A binder for this site has to handle two kinds of chemistry at once. Short strands of the target, an ASCH domain-containing protein from Betaproteobacteria, offer hydrophobic side chains, while the surrounding loops carry both acidic and basic ones. We start from a helical minibinder of 87 residues and compare each mutant with the incumbent, the best design so far. Every structure here, and every gain, loss or tie, is computed rather than measured.

Target sequence: MSWKLALPLWIRRLTLGTARYRWERVEDTPDEPAPGVIYLIGDGPEAWSAAMVCPCGCEALVSLSLIPTDRPRWKASVSPAGEISLHPSVWRKRGCRSHYSVVRGKIVWARGRARAPD

Starting binder: MKLKEFKSQEEAVEETVKFFKKHPEELKSKKAKKFLKLLEKWKEGKASYEEVQKFIRKLMKNPKRRKIFKELFIKLMNFINRQLYEQ

The two are predicted to dock like this:
Amino acid sequence: MSWKLALPLWIRRLTLGTARYRWERVEDTPDEPAPGVIYLIGDGPEAWSAAMVCPCGCEALVSLSLIPTDRPRWKASVSPAGEISLHPSVWRKRGCRSHYSVVRGKIVWARGRARAPD
Amino acid sequence: MKLKEFKSQEEAVEETVKFFKKHPEELKSKKAKKFLKLLEKWKEGKASYEEVQKFIRKLMKNPKRRKIFKELFIKLMNFINRQLYEQ
């Protein structure tokens, strides 16, 4: 998807937060991850990590553990219609400090808002 | 808690350096030397947790290195996520 080059930065940031996210299974994190995509990373039938460009527009790569024994860890699920969800919410302690859930491909922002970096 | 987790950034760096020293072929690698320098910067507050995490993923792309370092890298990644995310 190449729309980002045709749009002002603030529109791209808004679009990223309202987009319907898709997912891809990959063996390794792509060198240039596409916005709007959740990568499910693993070299076998089960992914061990989920990665995505932060939906707030800060350009950080969010990298989450899917390993059941990790703390913190997340679960990725895909609906019959192919819609990805992540549970529980993502709440960054650093950087933009955004707090959101991914529910059936949509970003659902929590009450707490993104904060400036410390 | 099956794997003993790192309790501090200092411990994480110390144990990582010790592990690399047990594998001298890896110490010859430019990537390994660059990573160890990054860890020193990280300990000094001159590099971010995300930068260290990104470099670990780069190191894990090599299958031979991944086989040897898997447990260490997973433990380090988990420590970093404890610092980056609430849950």

## Ile74→Phe

Q: Does the binder change Ile74→Phe, in helix 5, leave predicted binding increased, decreased or unchanged?

A: Increased, and this mutant becomes the incumbent. Isoleucine only grazes the target's Ile67, whereas phenylalanine rests against both Ile67 and Trp48. The larger ring probably bridges a gap between these hydrophobic side chains.

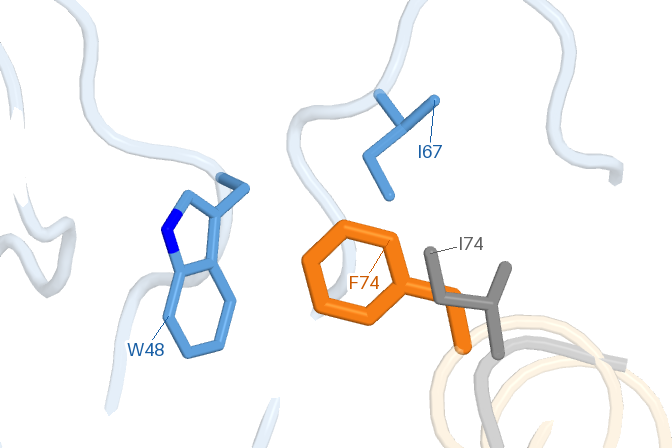
Ile74→Phe beside target Trp48 and Ile67, with the old side chain gray, the new one orange and target residues blue. Only one of the repeated predictions is pictured each time, with dashes for its possible hydrogen bonds; the text follows the consensus of the predictions, so the two can differ.

## Tyr85→Asn

Q: If I introduce Tyr85→Asn in the binder's C-terminal loop, does predicted binding go down?

A: Yes, it drops sharply, so Tyr85 stays. Tyrosine nestles among the target's Val62, Leu64, Trp74, Val90 and Arg92 and hydrogen-bonds to the backbone of Ser63. With asparagine, the binder cannot be placed reliably. A short polar side chain presumably cannot fill this largely hydrophobic pocket.

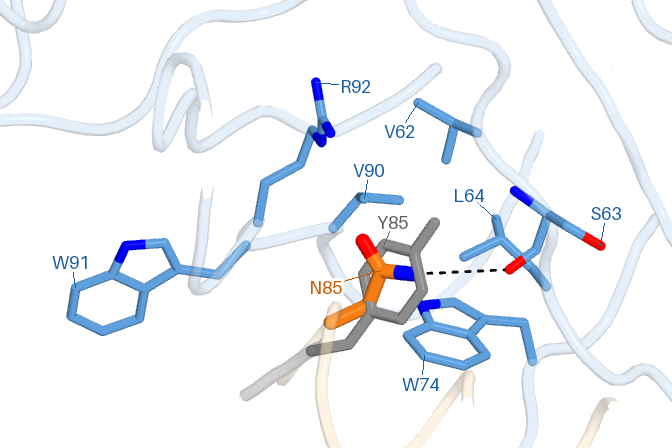
Tyr85→Asn with target Val62, Ser63, Leu64, Trp74, Val90 and Arg92.

## Glu86→Arg

Q: If you try Glu86→Arg, the next position in that loop, what would you expect for binding?

A: A predicted improvement, and we carry it forward. Both residues form a backbone-to-backbone hydrogen bond with target Trp91 and lie against Trp91 and Lys93. The contacts do not explain the gain, and charge attraction to Lys93 would favor the glutamate, if anything.

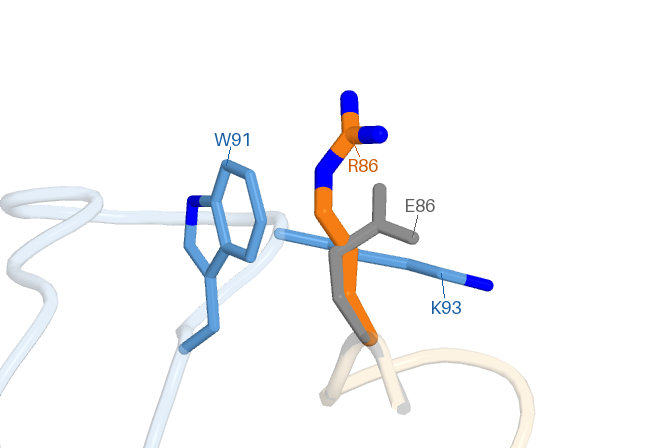
Glu86→Arg with target Trp91 and Lys93.

## Asn81→Asp

Q: Is Asn81→Asp, in helix 5, a predicted improvement over the incumbent?

A: No, it is a step backward, and Asn81 stays. Both side chains touch target Pro72, but aspartate loses the hydrogen bond to the backbone of target Ser63. An amide can donate a hydrogen bond and a carboxylate cannot, which may account for the decline. A new bond from binder Arg82 to the target's Arg71 backbone does not make up for it.

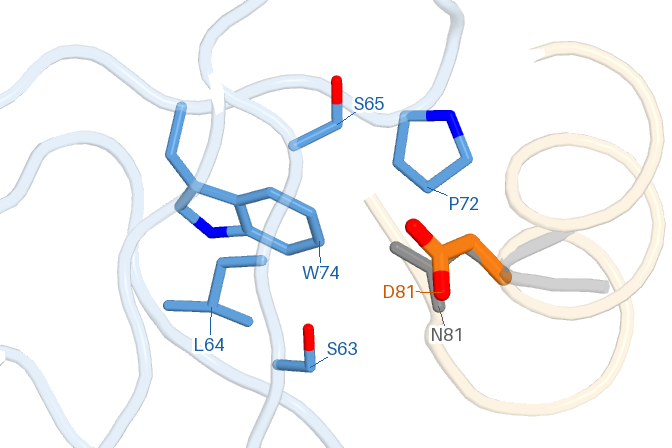
Asn81→Asp near target Ser63 and Pro72.

## Tyr85→Ala

Q: How would you classify predicted binding after Tyr85→Ala: increased, decreased or unchanged?

A: Greatly decreased, and the change is dropped. Again the binder has no dependable placement. Alanine is nonpolar, so asparagine's polarity is unlikely to be the whole story. Both replacements remove the ring and its hydroxyl, suggesting that tyrosine anchors the interface, though they cannot tell us which part matters more.

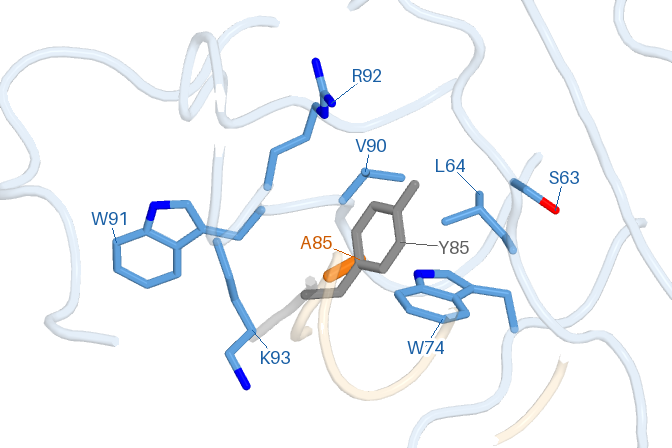
Tyr85→Ala with target Ser63, Leu64, Trp74, Val90 and Arg92.

## Asn78→Glu

Q: So if I introduce Asn78→Glu in helix 5, does predicted binding go down?

A: No, it goes up, giving a new incumbent. Like asparagine, glutamate touches target Asp70 and hydrogen-bonds to the Arg71 backbone, although it now brings a negative charge close to Asp70. Binder Arg82 also gains a bond to that backbone and loses contact with target Pro72. The extra bond may help, but the cause is uncertain.

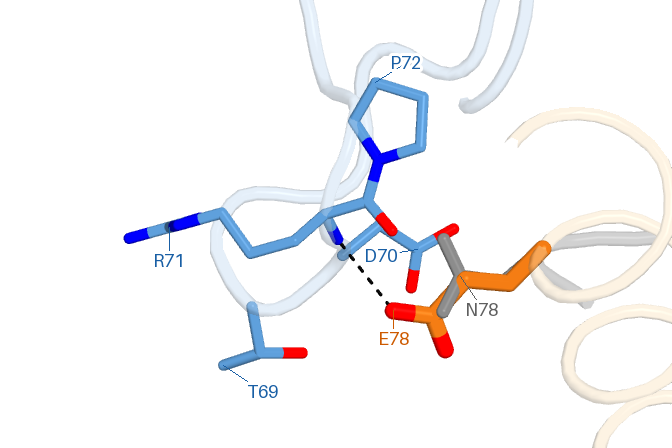
Asn78→Glu beside target Asp70 and Arg71.

## Glu78→Lys

Q: If you reverse that charge with Glu78→Lys, what outcome would you anticipate?

A: A decline in predicted binding, so Glu78 stays. Lysine forms a salt bridge with target Asp70 but gives up the bond to the Arg71 backbone, which asparagine and glutamate both make. Binder Arg82 regains target Pro72, while binder Arg57 leaves target Thr29, and binder Arg66 and Lys70 leave target Trp48. The backbone bond and overall fit seem to outweigh the charge pairing.

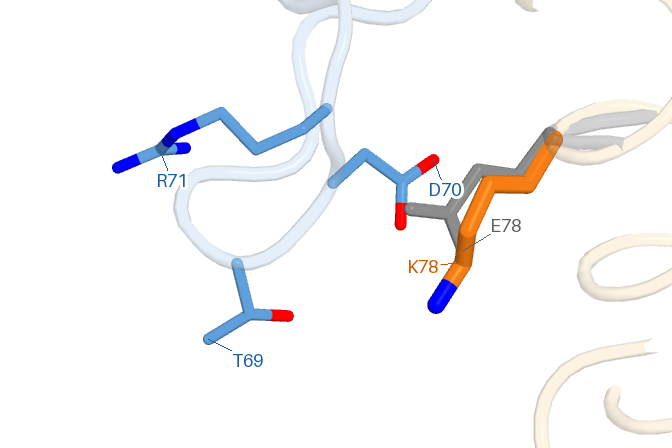
Glu78→Lys beside target Asp70 and Arg71.

## Arg57→Leu

Q: Is the Arg57→Leu mutant, in helix 4, predicted to bind better than the incumbent?

A: No, it is on par, and Arg57 is kept. Arginine rests on target Thr29, whereas leucine meets target Ile41, Trp48 and Ser49. Binder Gln53, Lys54 and Lys61 gain contacts with target Ser63, Thr29 and Glu27, respectively, but binder Lys61, Arg66 and Lys70 lose salt bridges to target Asp31, Asp28 and Asp43. The gains and losses appear to cancel.

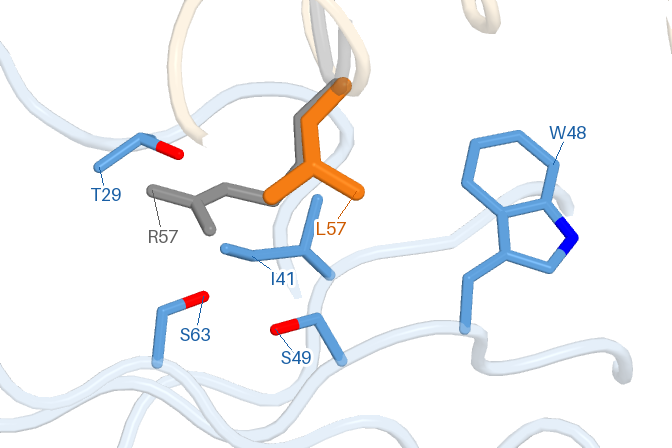
Arg57→Leu, with the old binder laid onto the new pose, near target Thr29, Ile41, Trp48 and Ser49.

## Gln87→Leu

Q: With Gln87→Leu at the binder's last residue, is predicted binding increased, decreased or unchanged?

A: Decreased, so glutamine stays. It touches target Pro72 and Pro88 and hydrogen-bonds to the Arg73 backbone, while leucine keeps only Pro72. Elsewhere, binder Arg57 trades target Thr29 for a hydrogen bond to Ser63, and binder Lys70 loses its salt bridge to target Asp43. The polar amide probably helps fasten the end of the chain.

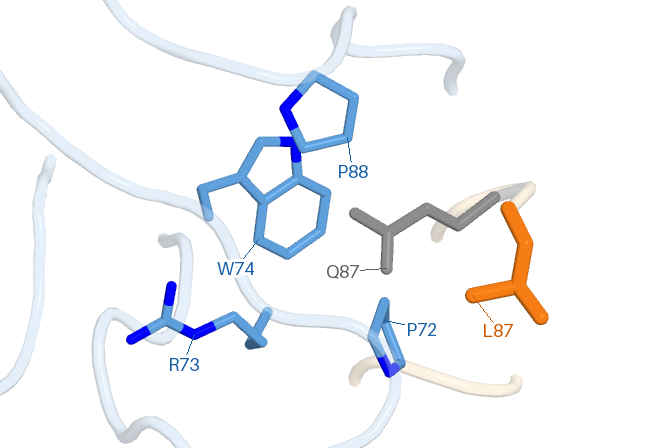
Gln87→Leu with target Pro72, Arg73 and Pro88.

## Lys75→Leu

Q: If I introduce Lys75→Leu in helix 5, does predicted binding fall?

A: No, it holds steady, and the incumbent stands. Neither residue makes lasting contact with the target, so the added hydrophobic surface presumably has no partner there.

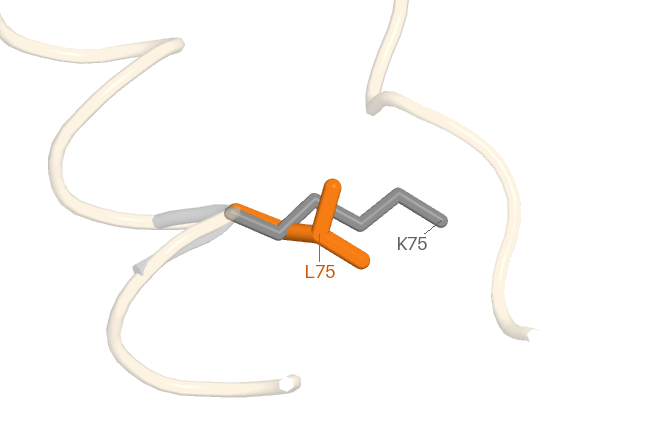
Lys75→Leu, with no target residue close enough to be drawn.

## Gln53→Met

Q: What would you expect for binding if you try Gln53→Met in helix 4?

A: A predicted decline, so we keep Gln53. Both side chains only brush target Ser63. A polar group may suit this edge better, but the contacts show no cause for the loss.

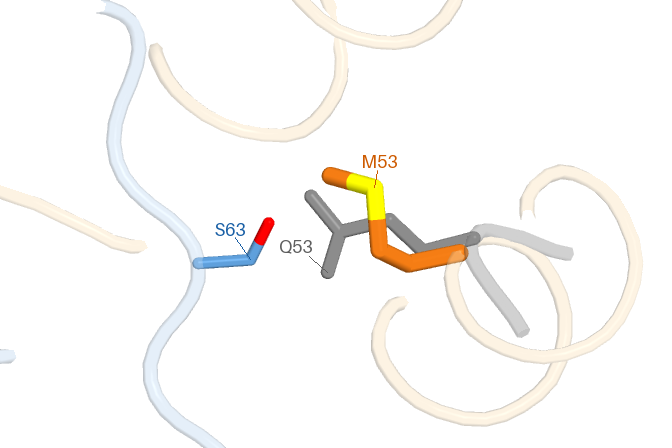
Gln53→Met near target Ser63.

## Phe55→Met

Q: Does Phe55→Met, also in helix 4, improve on the incumbent's predicted binding?

A: No, the two are about level, and Phe55 remains. Neither side chain engages the target consistently. Binder Arg82 picks up a contact with target Pro72, to no evident benefit.

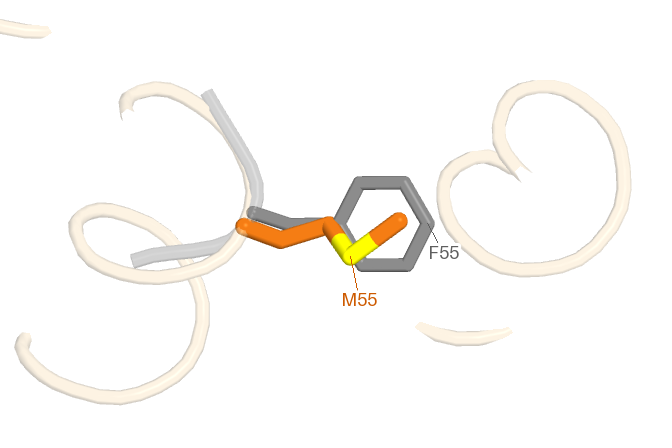
Phe55→Met, with no target residue near enough to be shown.

## Phe74→Met

Q: Would you class the predicted effect of Phe74→Met on binding as an increase, a decrease or no change?

A: A decrease, and phenylalanine stays. Methionine reaches the same target residues, Trp48 and Ile67, so simply touching them is not enough. Since phenylalanine beats both isoleucine and methionine, a broad, rigid ring probably fits this patch better than an aliphatic chain.

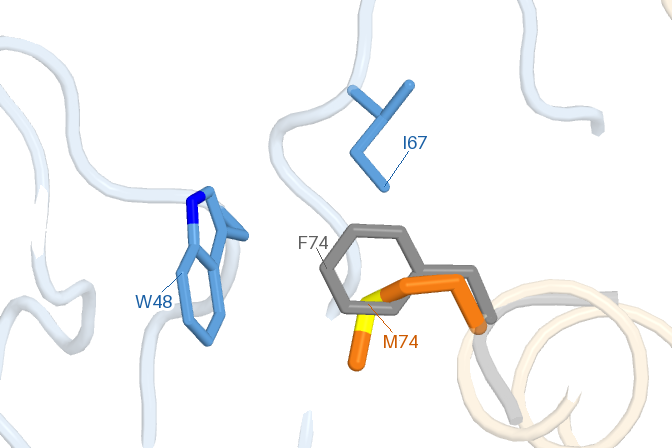
Phe74→Met beside target Trp48 and Ile67.

## Arg86→Ile

Q: So if I put Arg86→Ile into the C-terminal loop, does predicted binding go down?

A: No, it holds steady, and Arg86 is retained. Isoleucine keeps the backbone bond to target Trp91 and the contacts with Trp91 and Lys93, while binder Arg82 gains contact with target Arg71 and Pro72. Positive charge therefore seems unnecessary here, and the earlier gain may owe more to removing glutamate than to adding arginine.

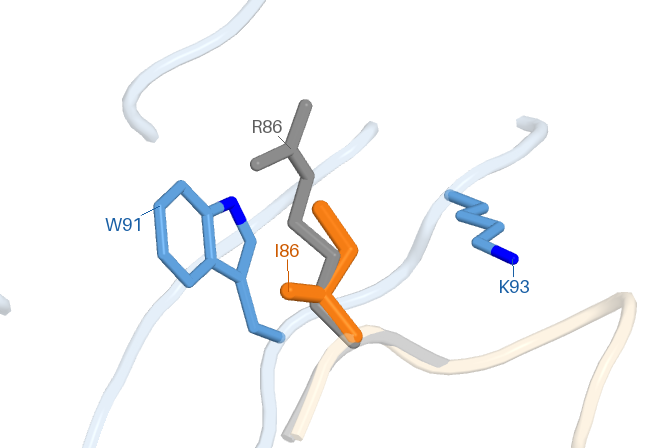
Arg86→Ile with target Trp91 and Lys93.

## Leu84→Asp

Q: If you try Leu84→Asp at the end of helix 5, what do you anticipate?

A: A decline in predicted binding, so Leu84 stays. The backbone bond to target Lys93 survives, and leucine's contact with target Arg94 becomes a salt bridge. Ion pairs must compete with water, and this one may be worth less than a snug nonpolar fit against the arginine.

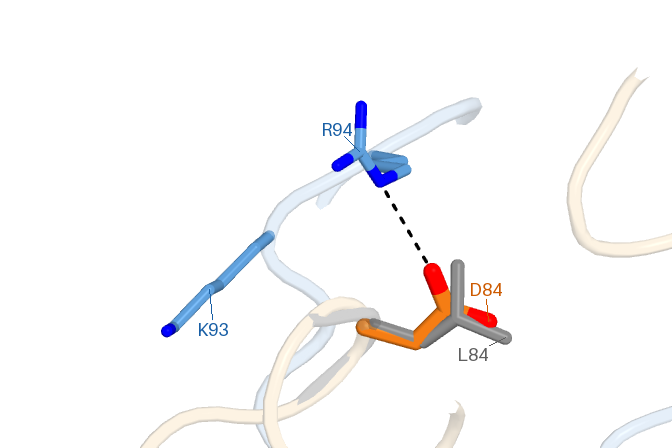
Leu84→Asp beside target Lys93 and Arg94.

## Leu84→Trp

Q: Is the Leu84→Trp mutant a predicted improvement over the incumbent?

A: No, it is a large step backward and is discarded. Tryptophan keeps the backbone bond to target Lys93 and still touches Arg94. However, binder Tyr49 loses target Arg94, and binder Lys70 loses target Trp48. The bulky ring may push the binder out of position, so this spot seems to suit a nonpolar side chain of moderate size.

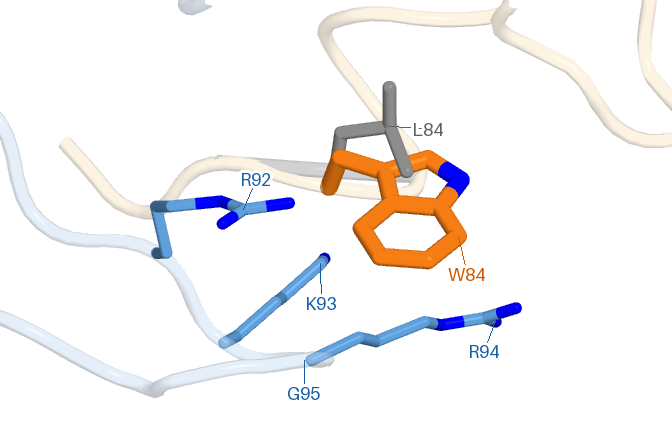
Leu84→Trp beside target Arg92, Lys93 and Arg94.

## Tyr49→Phe

Q: After Tyr49→Phe in helix 4, is predicted binding increased, decreased or unchanged?

A: Essentially unchanged, and Tyr49 is kept. Either ring lies against target Arg94, so the hydroxyl appears to contribute little.

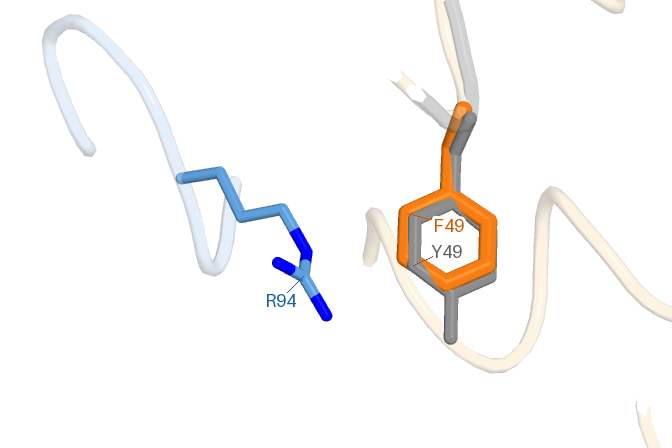
Tyr49→Phe beside target Arg94.

## Lys61→Arg

Q: If I introduce Lys61→Arg in helix 4, does predicted binding drop?

A: No, it holds steady, and Lys61 remains. Both residues touch target Asp28, hydrogen-bond to the Thr29 backbone and form a salt bridge with Asp31. This acidic loop seems to accept either long, positive side chain.

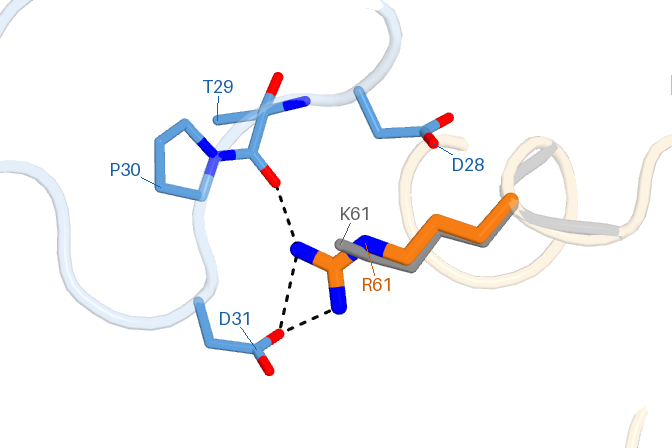
Lys61→Arg with target Asp28, Thr29 and Asp31.

## Tyr49→Asp

Q: If you try Tyr49→Asp, what outcome for binding would you expect?

A: Essentially no predicted change, so the incumbent stands. Aspartate replaces the ring's contact with a salt bridge to target Arg94. Binder Lys61 and Arg66 gain salt bridges to target Asp28 and Glu27, and binder Arg82 touches target Pro72, yet there is no net benefit. Position 49 appears tolerant, accepting either a ring or an acid.

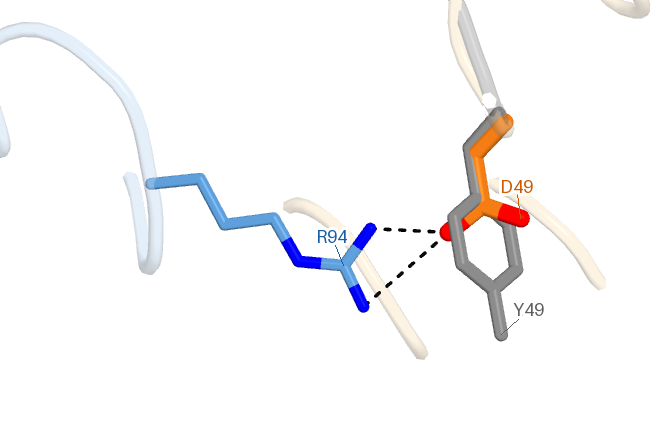
Tyr49→Asp beside target Arg94.

## What this target wants

The best design combines Ile74→Phe, Asn78→Glu and Glu86→Arg. It is predicted to bind far better than the starting binder, and its interface is modelled with confidence.

Final binder: MKLKEFKSQEEAVEETVKFFKKHPEELKSKKAKKFLKLLEKWKEGKASYEEVQKFIRKLMKNPKRRKIFKELFFKLMEFINRQLYRQ

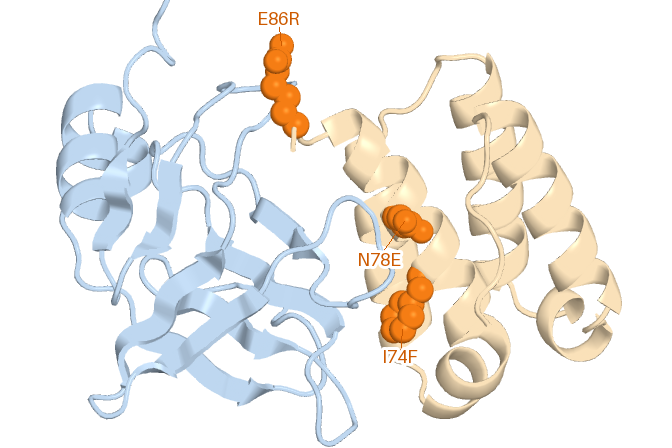
The whole final complex, with the target pale blue, the binder pale orange and the side chains that differ from the start shown as orange spheres.

The predictions favor an interface built on binder Tyr85, in the pocket around target Val62, Leu64, Trp74 and Val90, supported by binder Phe74 against target Trp48 and Ile67. They also favor side chains that hydrogen-bond to the target's backbone: binder Asn81 to Ser63, Glu78 to Arg71 and Gln87 to Arg73. At binder position 84, leucine is preferred against target Arg94.

There is more freedom elsewhere in the binder. Position 86 does about as well with isoleucine as with arginine, and position 61 takes lysine or arginine. Positions 49, 55, 57 and 75 tolerate the changes tried.

The predictions argue against small residues at 85, tryptophan at 84, glutamate at 86 and methionine at 53 or 74. They also argue against giving up a backbone hydrogen bond or a close nonpolar fit for a salt bridge, since none of the new ion pairs at binder positions 49, 78 and 84 improves predicted binding.